Mutating a minibinder against a DUF1934 protein

The target is a DUF1934 domain-containing protein from Alicyclobacillaceae.

Target sequence: MCATVTDAKRVPLRWERREFTDSGTVQHNVDCVEAATWTVKQGRHYLRYEEAEGGTFTTLCLDRQELTLVRHGEVTWNCAFRPGHETASTMHAHGLVFGVRVQTKSFEAEFNQEGGRLALSYRLWLNADSEEVQQEVLVIVMFGNFVNQST

Starting binder sequence: MSELVEEWEEQAERLAQFAGPEGEEFARRFRRIAANAKSDEDFERRSRELRREFVRFVLKNYPRFFR

Predicted structure:
């Protein structure tokens, strides 16, 4: 029986993104937020925050099997990362519009009462006309006490 | 002129408004291909590399659009 726990906490959150090729990491970006709102409902973890650059508001919904990302504001993008699946979405940014396809390759999540960590990797295609994978991406999301742990 | 051509020209114009001289250069190149294309299929072929360059430019210079 899954017990629903509604316990809102303010926690730090770190979103790390690496683009990589056969030659290693070619781009690395980190977004750190001091206070994301963390809620657990029916076994799912919700994290809400304004992104560090400002103007984009993000809700993450995750468990051990998928991540749903809802961004709105300066960037508007709703995307799901489901291991073994390709998902399609549309992103809007500064009047630009992109069709986005994501193929989630790996997904590993870990949670405790003080925070959590997600490592996922995916392939990215922008716009339907491209035949080649445009990026190979690794994302590590940490929140709560995981943010300050060096591993 | 097809909807495909208009879509890509509009994307390049918006990039020009956002990304300055490089965005304007993409817009000029798209317009040149559109002016010389004989059909939608011809535009698709001629613009394929330019569309890839445009996407690569965005991924490289605006990583904050992506997660």
């Amino acid at each position: 029986m899954c017990a629903t726990v509604t316990d809102a906490k303010r926690v730090p959150l770190r979103w790390e993104r690496r683009e990589f090729t056969d030659s290693g990491t070619v781009q690395h970006n980190v977004d750190c937020v001091e206070a994301a709102t963390w809620t657990v409902k029916q076994g799912r973890h919700y994290l809400r925050y304004e992104e560090a650059e400002g103007g984009t508001f993000t809700t993450l919904c995750l468990d051990r099997q998928e991540l749903t990302l809802v961004r709105h504001g300066e960037v508007t993008w709703n995307c799901a990362f489901r291991p073994g699946h390709e998902t399609a979405s549309t992103m809007h940014a500064h009047g630009l519009v992109f069709g986005v396809r994501v193929q989630t390759k790996s997904f590993e999540a870990e949670f405790n009462q003080e925070g959590g960590r997600l490592a996922l990797s995916y392939r990215l295609w922008l716009n339907a006309d491209s035949e080649e994978v445009q990026q190979e991406v690794l994302v590590i999301v940490m929140f709560g006490n995981f943010v300050n742990q060096s591993t | 002129m097809s909807e495909l051509v208009e879509e890509w020209e509009e994307q390049a114009e918006r990039l020009a408004q956002f990304a300055g001289p490089e965005g304007e250069e993409f817009a000029r190149r798209f317009r040149r291909i559109a002016a010389n294309a004989k059909s939608d299929e011809d535009f698709e072929r001629r613009s394929r590399e330019l569309r890839r360059e445009f996407v690569r430019f965005v991924l490289k210079n605006y990583p904050r659009f992506f997660r």

The structures here are computed, so every effect on binding is a prediction and not a measurement.

The first mutant changes the binder's leucine 4 to methionine and leucine 59 to glycine, and it ranks lower than the starting sequence. Position 4, in helix 1, makes no lasting contact either way. Leu59, in helix 3, rests against the target's Leu126 and Gln135, whereas glycine offers only a backbone hydrogen bond to target Gln27. Losing that packing is a plausible cost, and glycine also tends to loosen helices. The starting design remains the parent sequence, the best so far and the basis for the next mutant.

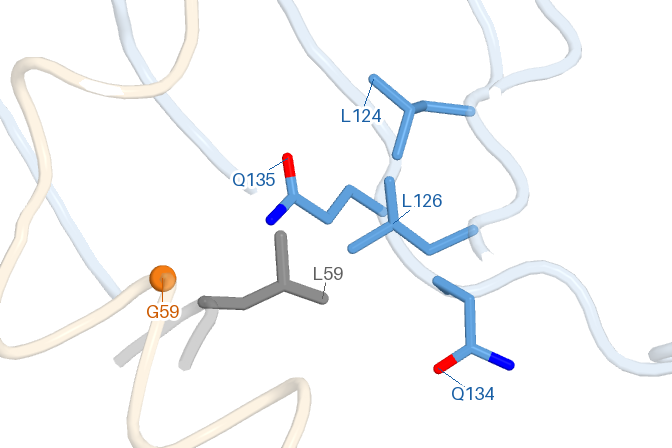
Leucine 59 to glycine near target Leu126 and Gln135, with the old side chain gray, the new residue orange and target residues blue. Only one of the repeated predictions is pictured each time, with dashes for its possible hydrogen bonds; some don't hold up in repeat predictions, and the text doesn't count them.

Changing arginine 64 to serine and phenylalanine 65 to tryptophan, both in the binder's C-terminal tail, leaves predicted binding about the same. Serine replaces a salt bridge to target Glu53 with a hydrogen bond. Tryptophan keeps the phenylalanine's contacts with target Met91, Ala93 and His94 and adds Val75, Leu96 and Phe98. The extra contact brings no net gain, and the pair is set aside.

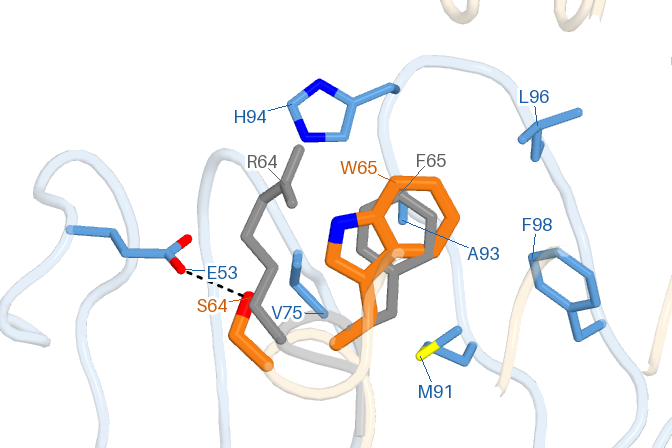
Phenylalanine 65 to tryptophan and arginine 64 to serine, with target Glu53, Met91 and His94.

With leucine 4 to isoleucine and arginine 67 to alanine, the mutant ranks level with the parent sequence. Position 4 stays off the interface. The terminal Arg67 forms salt bridges with target Asp31 and Glu51 but also lies near the positive Arg71. Alanine gives up both attraction and repulsion, which may cancel, while still touching target Trp15 and keeping a backbone hydrogen bond to Tyr122.

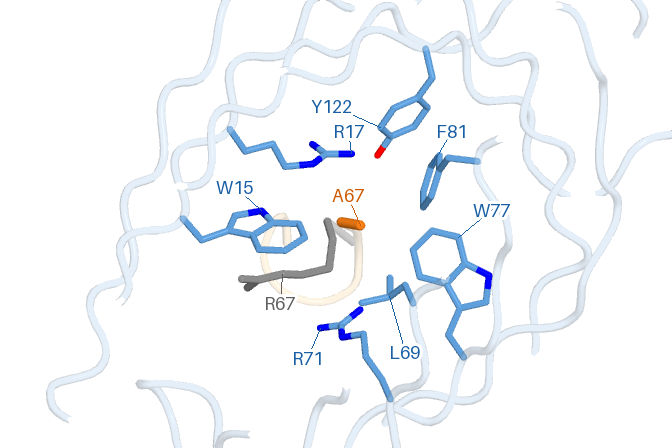
Arginine 67 to alanine among target Trp15, Arg71, Trp77 and Tyr122.

Next come phenylalanine 18 to methionine and lysine 60 to histidine, with no real change in predicted binding. In helix 1, methionine still lies against target His94 and also reaches Leu96. Position 60 bonds to target Gln27 through its backbone, which histidine does as readily as lysine.

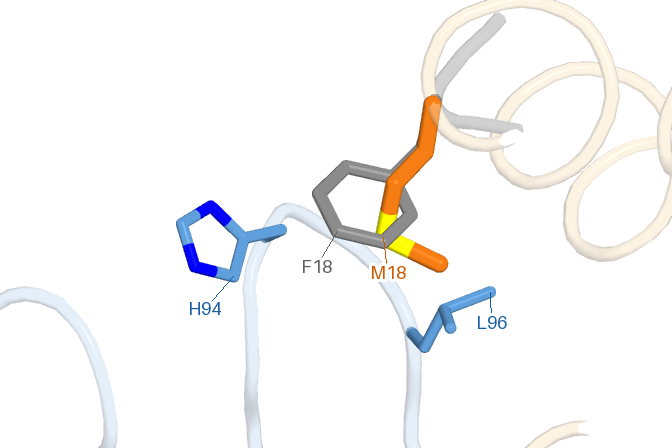
Phenylalanine 18 to methionine beside target His94 and Leu96.

Glutamine 11 to tyrosine, phenylalanine 65 to leucine, phenylalanine 66 to tyrosine and arginine 67 to proline together rank far worse. The model cannot place this binder reliably, so there are no new contacts to read. In the parent sequence, Gln11 bonds to the backbone of target Val97, Phe66 sits on Met91 and Leu126, and the tail's backbone bonds to Arg71 and Tyr122. Proline lacks an amide hydrogen and could disturb the tail, but any of these mutations may contribute.

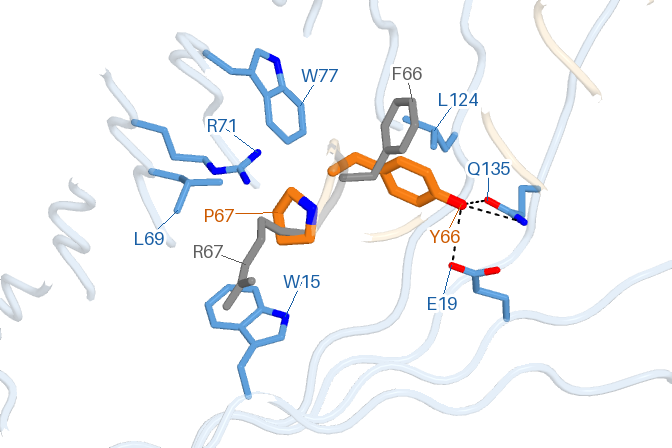
Arginine 67 to proline and phenylalanine 66 to tyrosine, with target Trp15, Arg71 and Trp77.

Mutating glutamate 7 to tyrosine and phenylalanine 18 to leucine is predicted to strengthen binding greatly. Glu7, in helix 1, has no stable contact. Tyrosine lies against target Val97 and Asn127 and forms hydrogen bonds with Asn127 and the Val97 backbone. Leu18 simply keeps the contact with target His94. A ring tipped with a hydroxyl can both pack and bond, making Tyr7 the likelier contributor, although it is not tested alone. This mutant becomes the parent sequence.

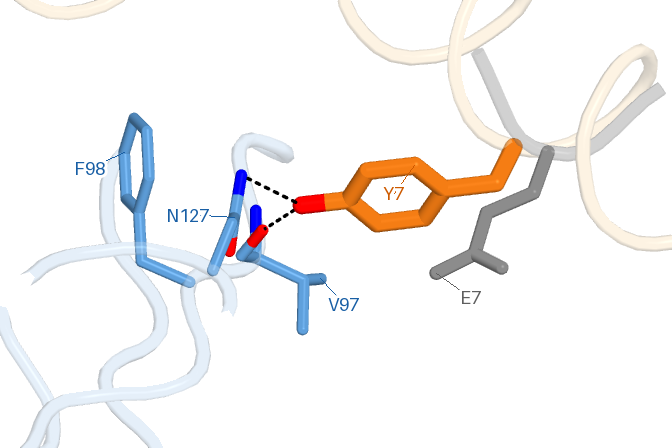
Glutamate 7 to tyrosine next to target Val97, Phe98 and Asn127.

Glutamate 10 to histidine with glutamate 25 to arginine makes little difference to the ranking. His10, in helix 1, only grazes target Gly95, and position 25, in helix 2, has no persistent contact with either charge. Neither mutation is kept at this stage.

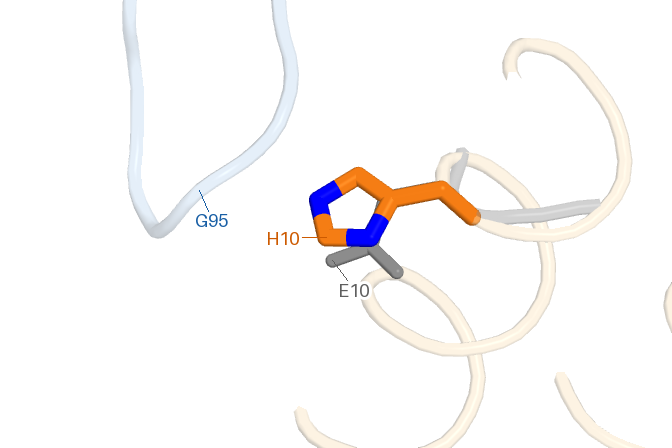
Glutamate 10 to histidine near target Gly95.

For valine 58 to alanine, leucine 59 to methionine, phenylalanine 65 to tryptophan and phenylalanine 66 to arginine, predicted binding is much weaker. Alanine loses the valine's contact with target Phe98, though Met59 now reaches it. Arg66 leaves target Met91 and Leu126 and gains a salt bridge to Glu19, but sits near the like-charged Arg17. Binder Tyr7 also loses its bond to Asn127. Since Trp65 was tolerated earlier, suspicion falls on the other mutations, particularly a charge replacing a hydrophobic ring.

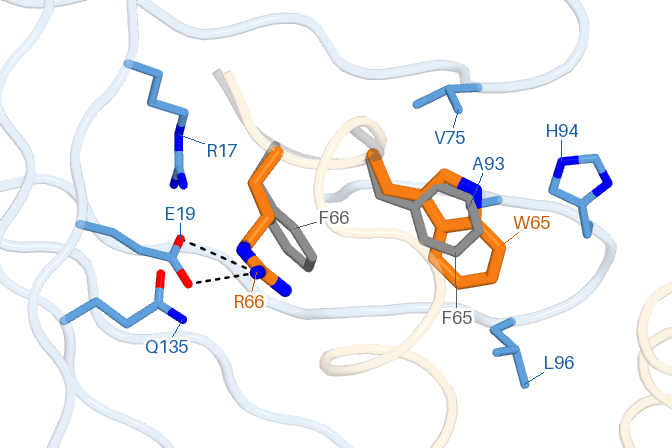
Phenylalanine 65 to tryptophan and phenylalanine 66 to arginine, with target Arg17, Glu19 and His94.

The combination of glutamate 10 to histidine, arginine 14 to methionine, arginine 64 to serine and phenylalanine 66 to valine ranks higher. His10 again skims target Gly95, and Ser64 bonds to Glu53. Met14, in helix 1, keeps the arginine's contacts with target Gly95 and Leu96, without bringing a charge to that nonpolar surface. Val66 retains target Met91 and trades Leu126 for Arg17 and Trp77. His10 and Ser64 each appeared in a neutral mutant, which hints at Met14 or Val66 without isolating either. All four enter the parent sequence, in which Tyr7 no longer bonds to Asn127.

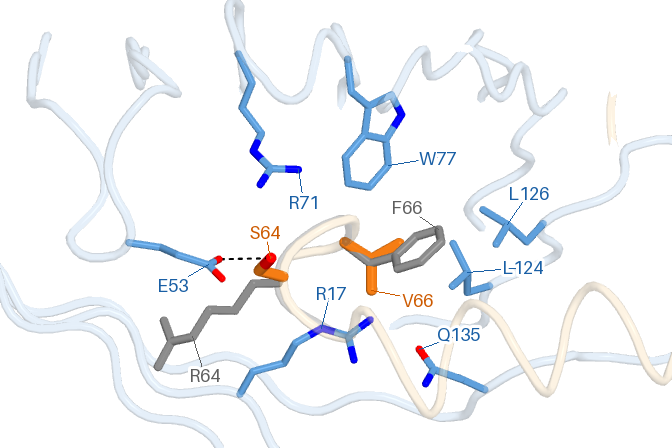
Phenylalanine 66 to valine and arginine 64 to serine, with target Arg17, Glu53 and Trp77.

Leucine 15 to glutamate, arginine 56 to methionine, phenylalanine 65 to asparagine and valine 66 to glutamate are predicted to weaken binding sharply. No trustworthy bound arrangement emerges. Beforehand, Leu15 only brushes target Leu96 and Arg56 has no regular contact, but Phe65 and Val66 cover a largely hydrophobic patch that includes target Val75, Trp77 and Met91. Polar replacements would probably be costly to bury there.

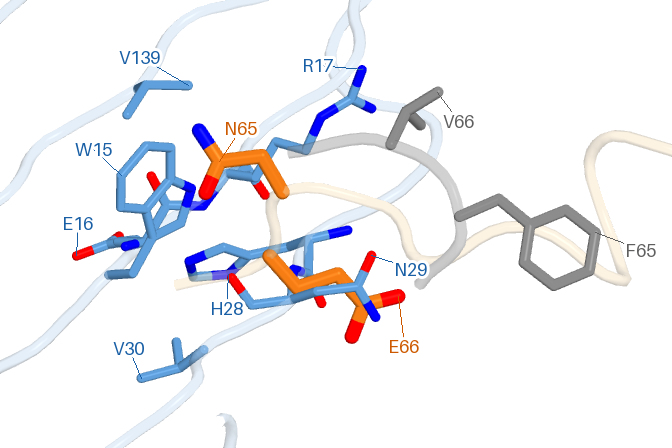
Phenylalanine 65 to asparagine and valine 66 to glutamate, laid onto the earlier design's pose, with target Trp15, Arg17 and Asn29.

A mutant carrying glutamate 44 to arginine, valine 55 to alanine, leucine 59 to phenylalanine and phenylalanine 65 to tyrosine ranks far lower. In helix 3, Arg44 removes a repulsion with target Asp129 but hardly reaches it. Ala55 exchanges target Leu126 and Gln134 for Val133, while Phe59 leaves Gln135 and picks up Met91 and Phe98. Tyr65 keeps the old contacts but brings a hydroxyl to a mostly nonpolar site. That hydroxyl or the repacked helix could be responsible.

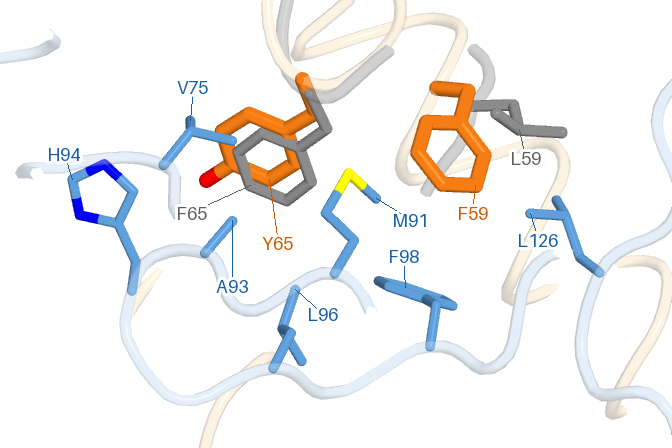
Phenylalanine 65 to tyrosine and leucine 59 to phenylalanine, with target Met91, Phe98 and Leu126.

When tyrosine 7 goes to leucine and glutamine 11 to isoleucine, predicted binding is far weaker. Both original side chains form hydrogen bonds with the backbone of target Val97, which neither replacement can do. Leu7 loses touch with the target, and Ile11 scarcely meets Leu96. This strand appears to need polar partners despite its hydrophobic side chains.

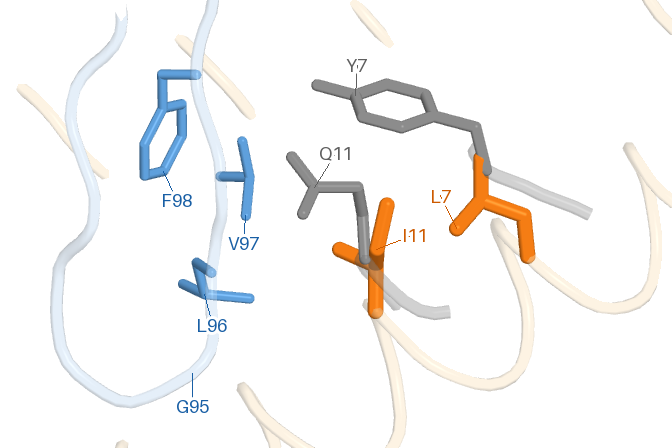
Glutamine 11 to isoleucine and tyrosine 7 to leucine beside target Leu96, Val97 and Phe98.

Tyrosine 7 to phenylalanine, glutamine 11 to alanine, leucine 18 to methionine and serine 64 to asparagine give a much worse rank. Met18 still meets target His94, and Asn64 still bonds to Glu53. Phe7 lies against target Val97 but has no hydroxyl, and Ala11 has no side-chain amide. As in the previous mutant, the bonds to the Val97 backbone vanish, which supports their importance without separating the two positions.

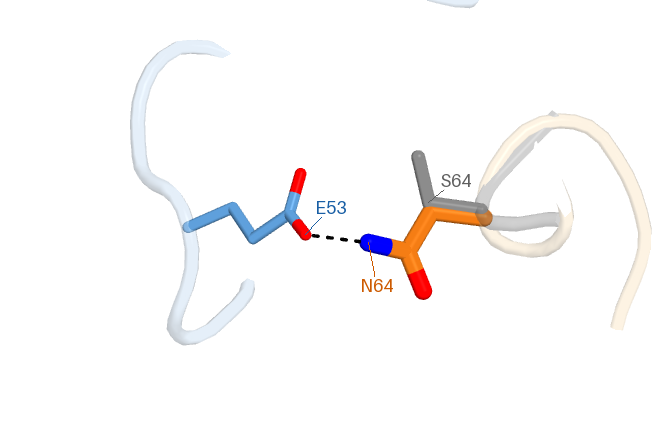
Serine 64 to asparagine next to target Glu53.

Changing leucine 18 to lysine and arginine 67 to lysine is predicted to weaken binding. Lys18 stays on target His94 but adds a charge where the earlier residues were nonpolar. Lys67 keeps the backbone bonds to target Arg17 and Tyr122 and forms a salt bridge with Glu51 instead of Asp31. Binder Phe65 slips off Val75. These contacts do not single out a cause.

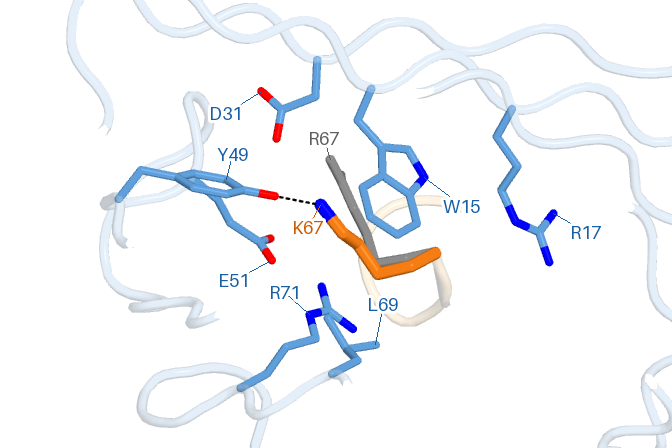
Arginine 67 to lysine among target Trp15, Asp31, Tyr49 and Glu51.

With leucine 59 to histidine and proline 63 to leucine, the rank is far worse. The binder's position becomes too uncertain to interpret. Histidine is a more polar partner for target Leu126 than leucine is. Pro63 has only glancing contact with target Gln27 and Asn29, but its rigid ring may help steer the tail out of helix 3.

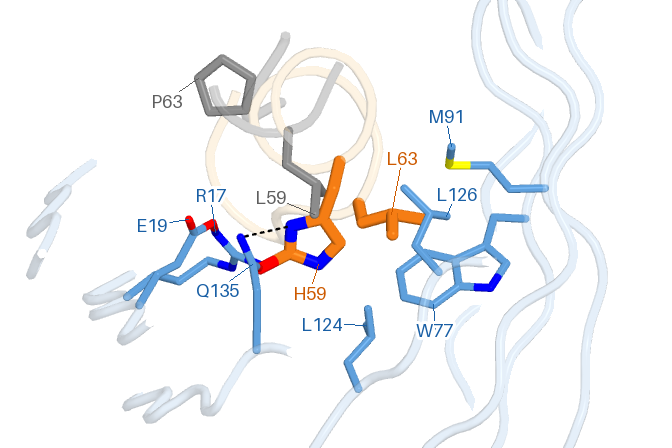
Leucine 59 to histidine and proline 63 to leucine, with target Met91, Leu126 and Gln135.

Glutamine 11 to asparagine, paired with arginine 67 to lysine, leaves predicted binding essentially unchanged. The shorter amide still bonds to the backbone of target Val97 and touches Leu96. Lys67 forms salt bridges with target Asp31 and Glu51. Because Lys67 is tolerated here, Lys18 is the likelier cause of the earlier decline. The parent sequence is retained.

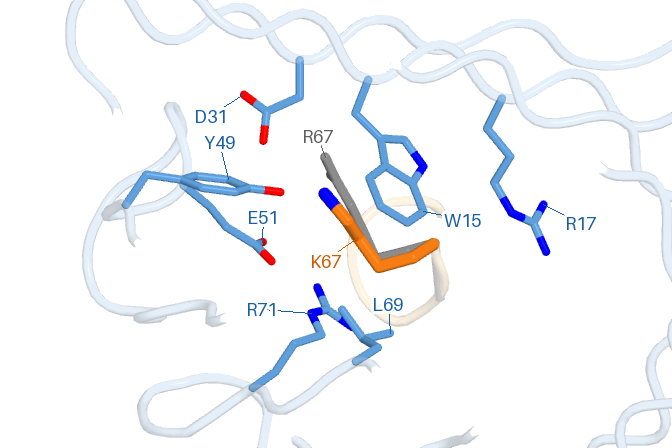
Arginine 67 to lysine with target Arg17, Asp31, Glu51 and Arg71.

Leucine 15 to isoleucine plus phenylalanine 65 to methionine ranks lower. Position 15 remains at the fringe of target Leu96. Met65 keeps target Met91 and Ala93 but loses Val75 and His94, suggesting that a flexible chain fills this site less well than a flat ring.

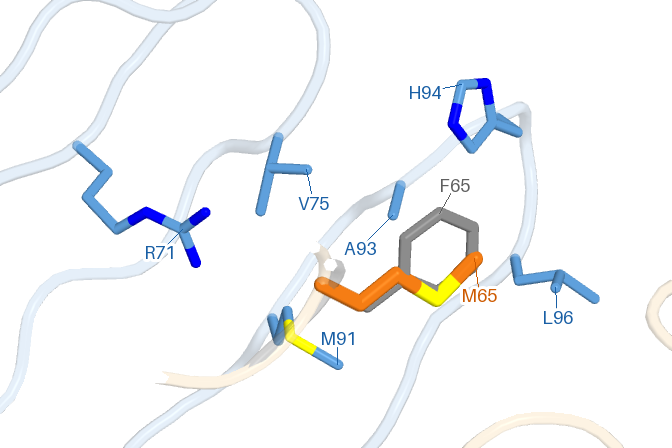
Phenylalanine 65 to methionine among target Val75, Met91, Ala93 and His94.

For arginine 56 to serine and valine 58 to methionine, predicted binding is weaker. Position 56 stays clear of the target, and Met58 meets target Phe98 just as valine does. The contacts leave the decline unexplained, though serine is less favorable in a helix than arginine.

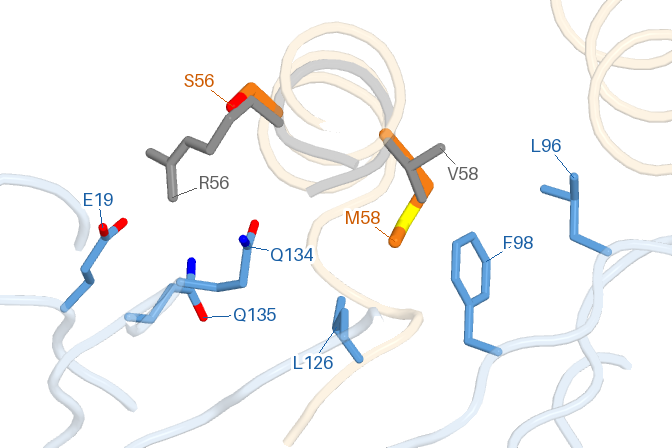
Valine 58 to methionine and arginine 56 to serine, with target Leu96, Phe98 and Leu126.

The best design overall carries Tyr7, His10, Met14, Leu18, Ser64 and Val66. It ranks far higher than the starting sequence, and its interface is predicted with confidence.

Final binder sequence: MSELVEYWEHQAEMLAQLAGPEGEEFARRFRRIAANAKSDEDFERRSRELRREFVRFVLKNYPSFVR

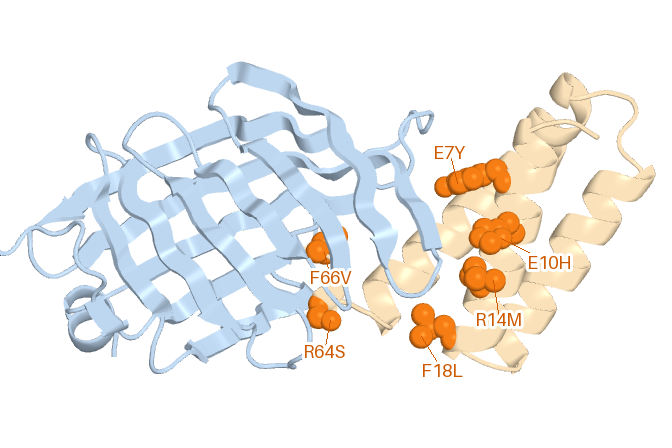
The whole final complex, with the target pale blue, the binder pale orange and side chains that differ from the start as orange spheres.

In helix 1, the predictions favor side chains that can bond to the backbone of target Val97: tyrosine at binder position 7, and glutamine or asparagine at 11. They lean toward nonpolar residues at 14 and 18, against target His94 to Leu96. In helix 3, they favor keeping Val55, Val58 and Leu59 over the surface around target Phe98 and Leu126, with every mutant that replaces Leu59 ranking lower.

In the tail, the predictions favor phenylalanine or possibly tryptophan at 65 and a hydrophobic residue such as valine at 66. Positions 64 and 67 accept several side chains while keeping their backbone hydrogen bonds, so their salt bridges seem dispensable. Judging from mutants with combined changes, the things to avoid are losing the bonds to Val97, placing polar or charged groups at 65 and 66, and removing or adding proline in the tail.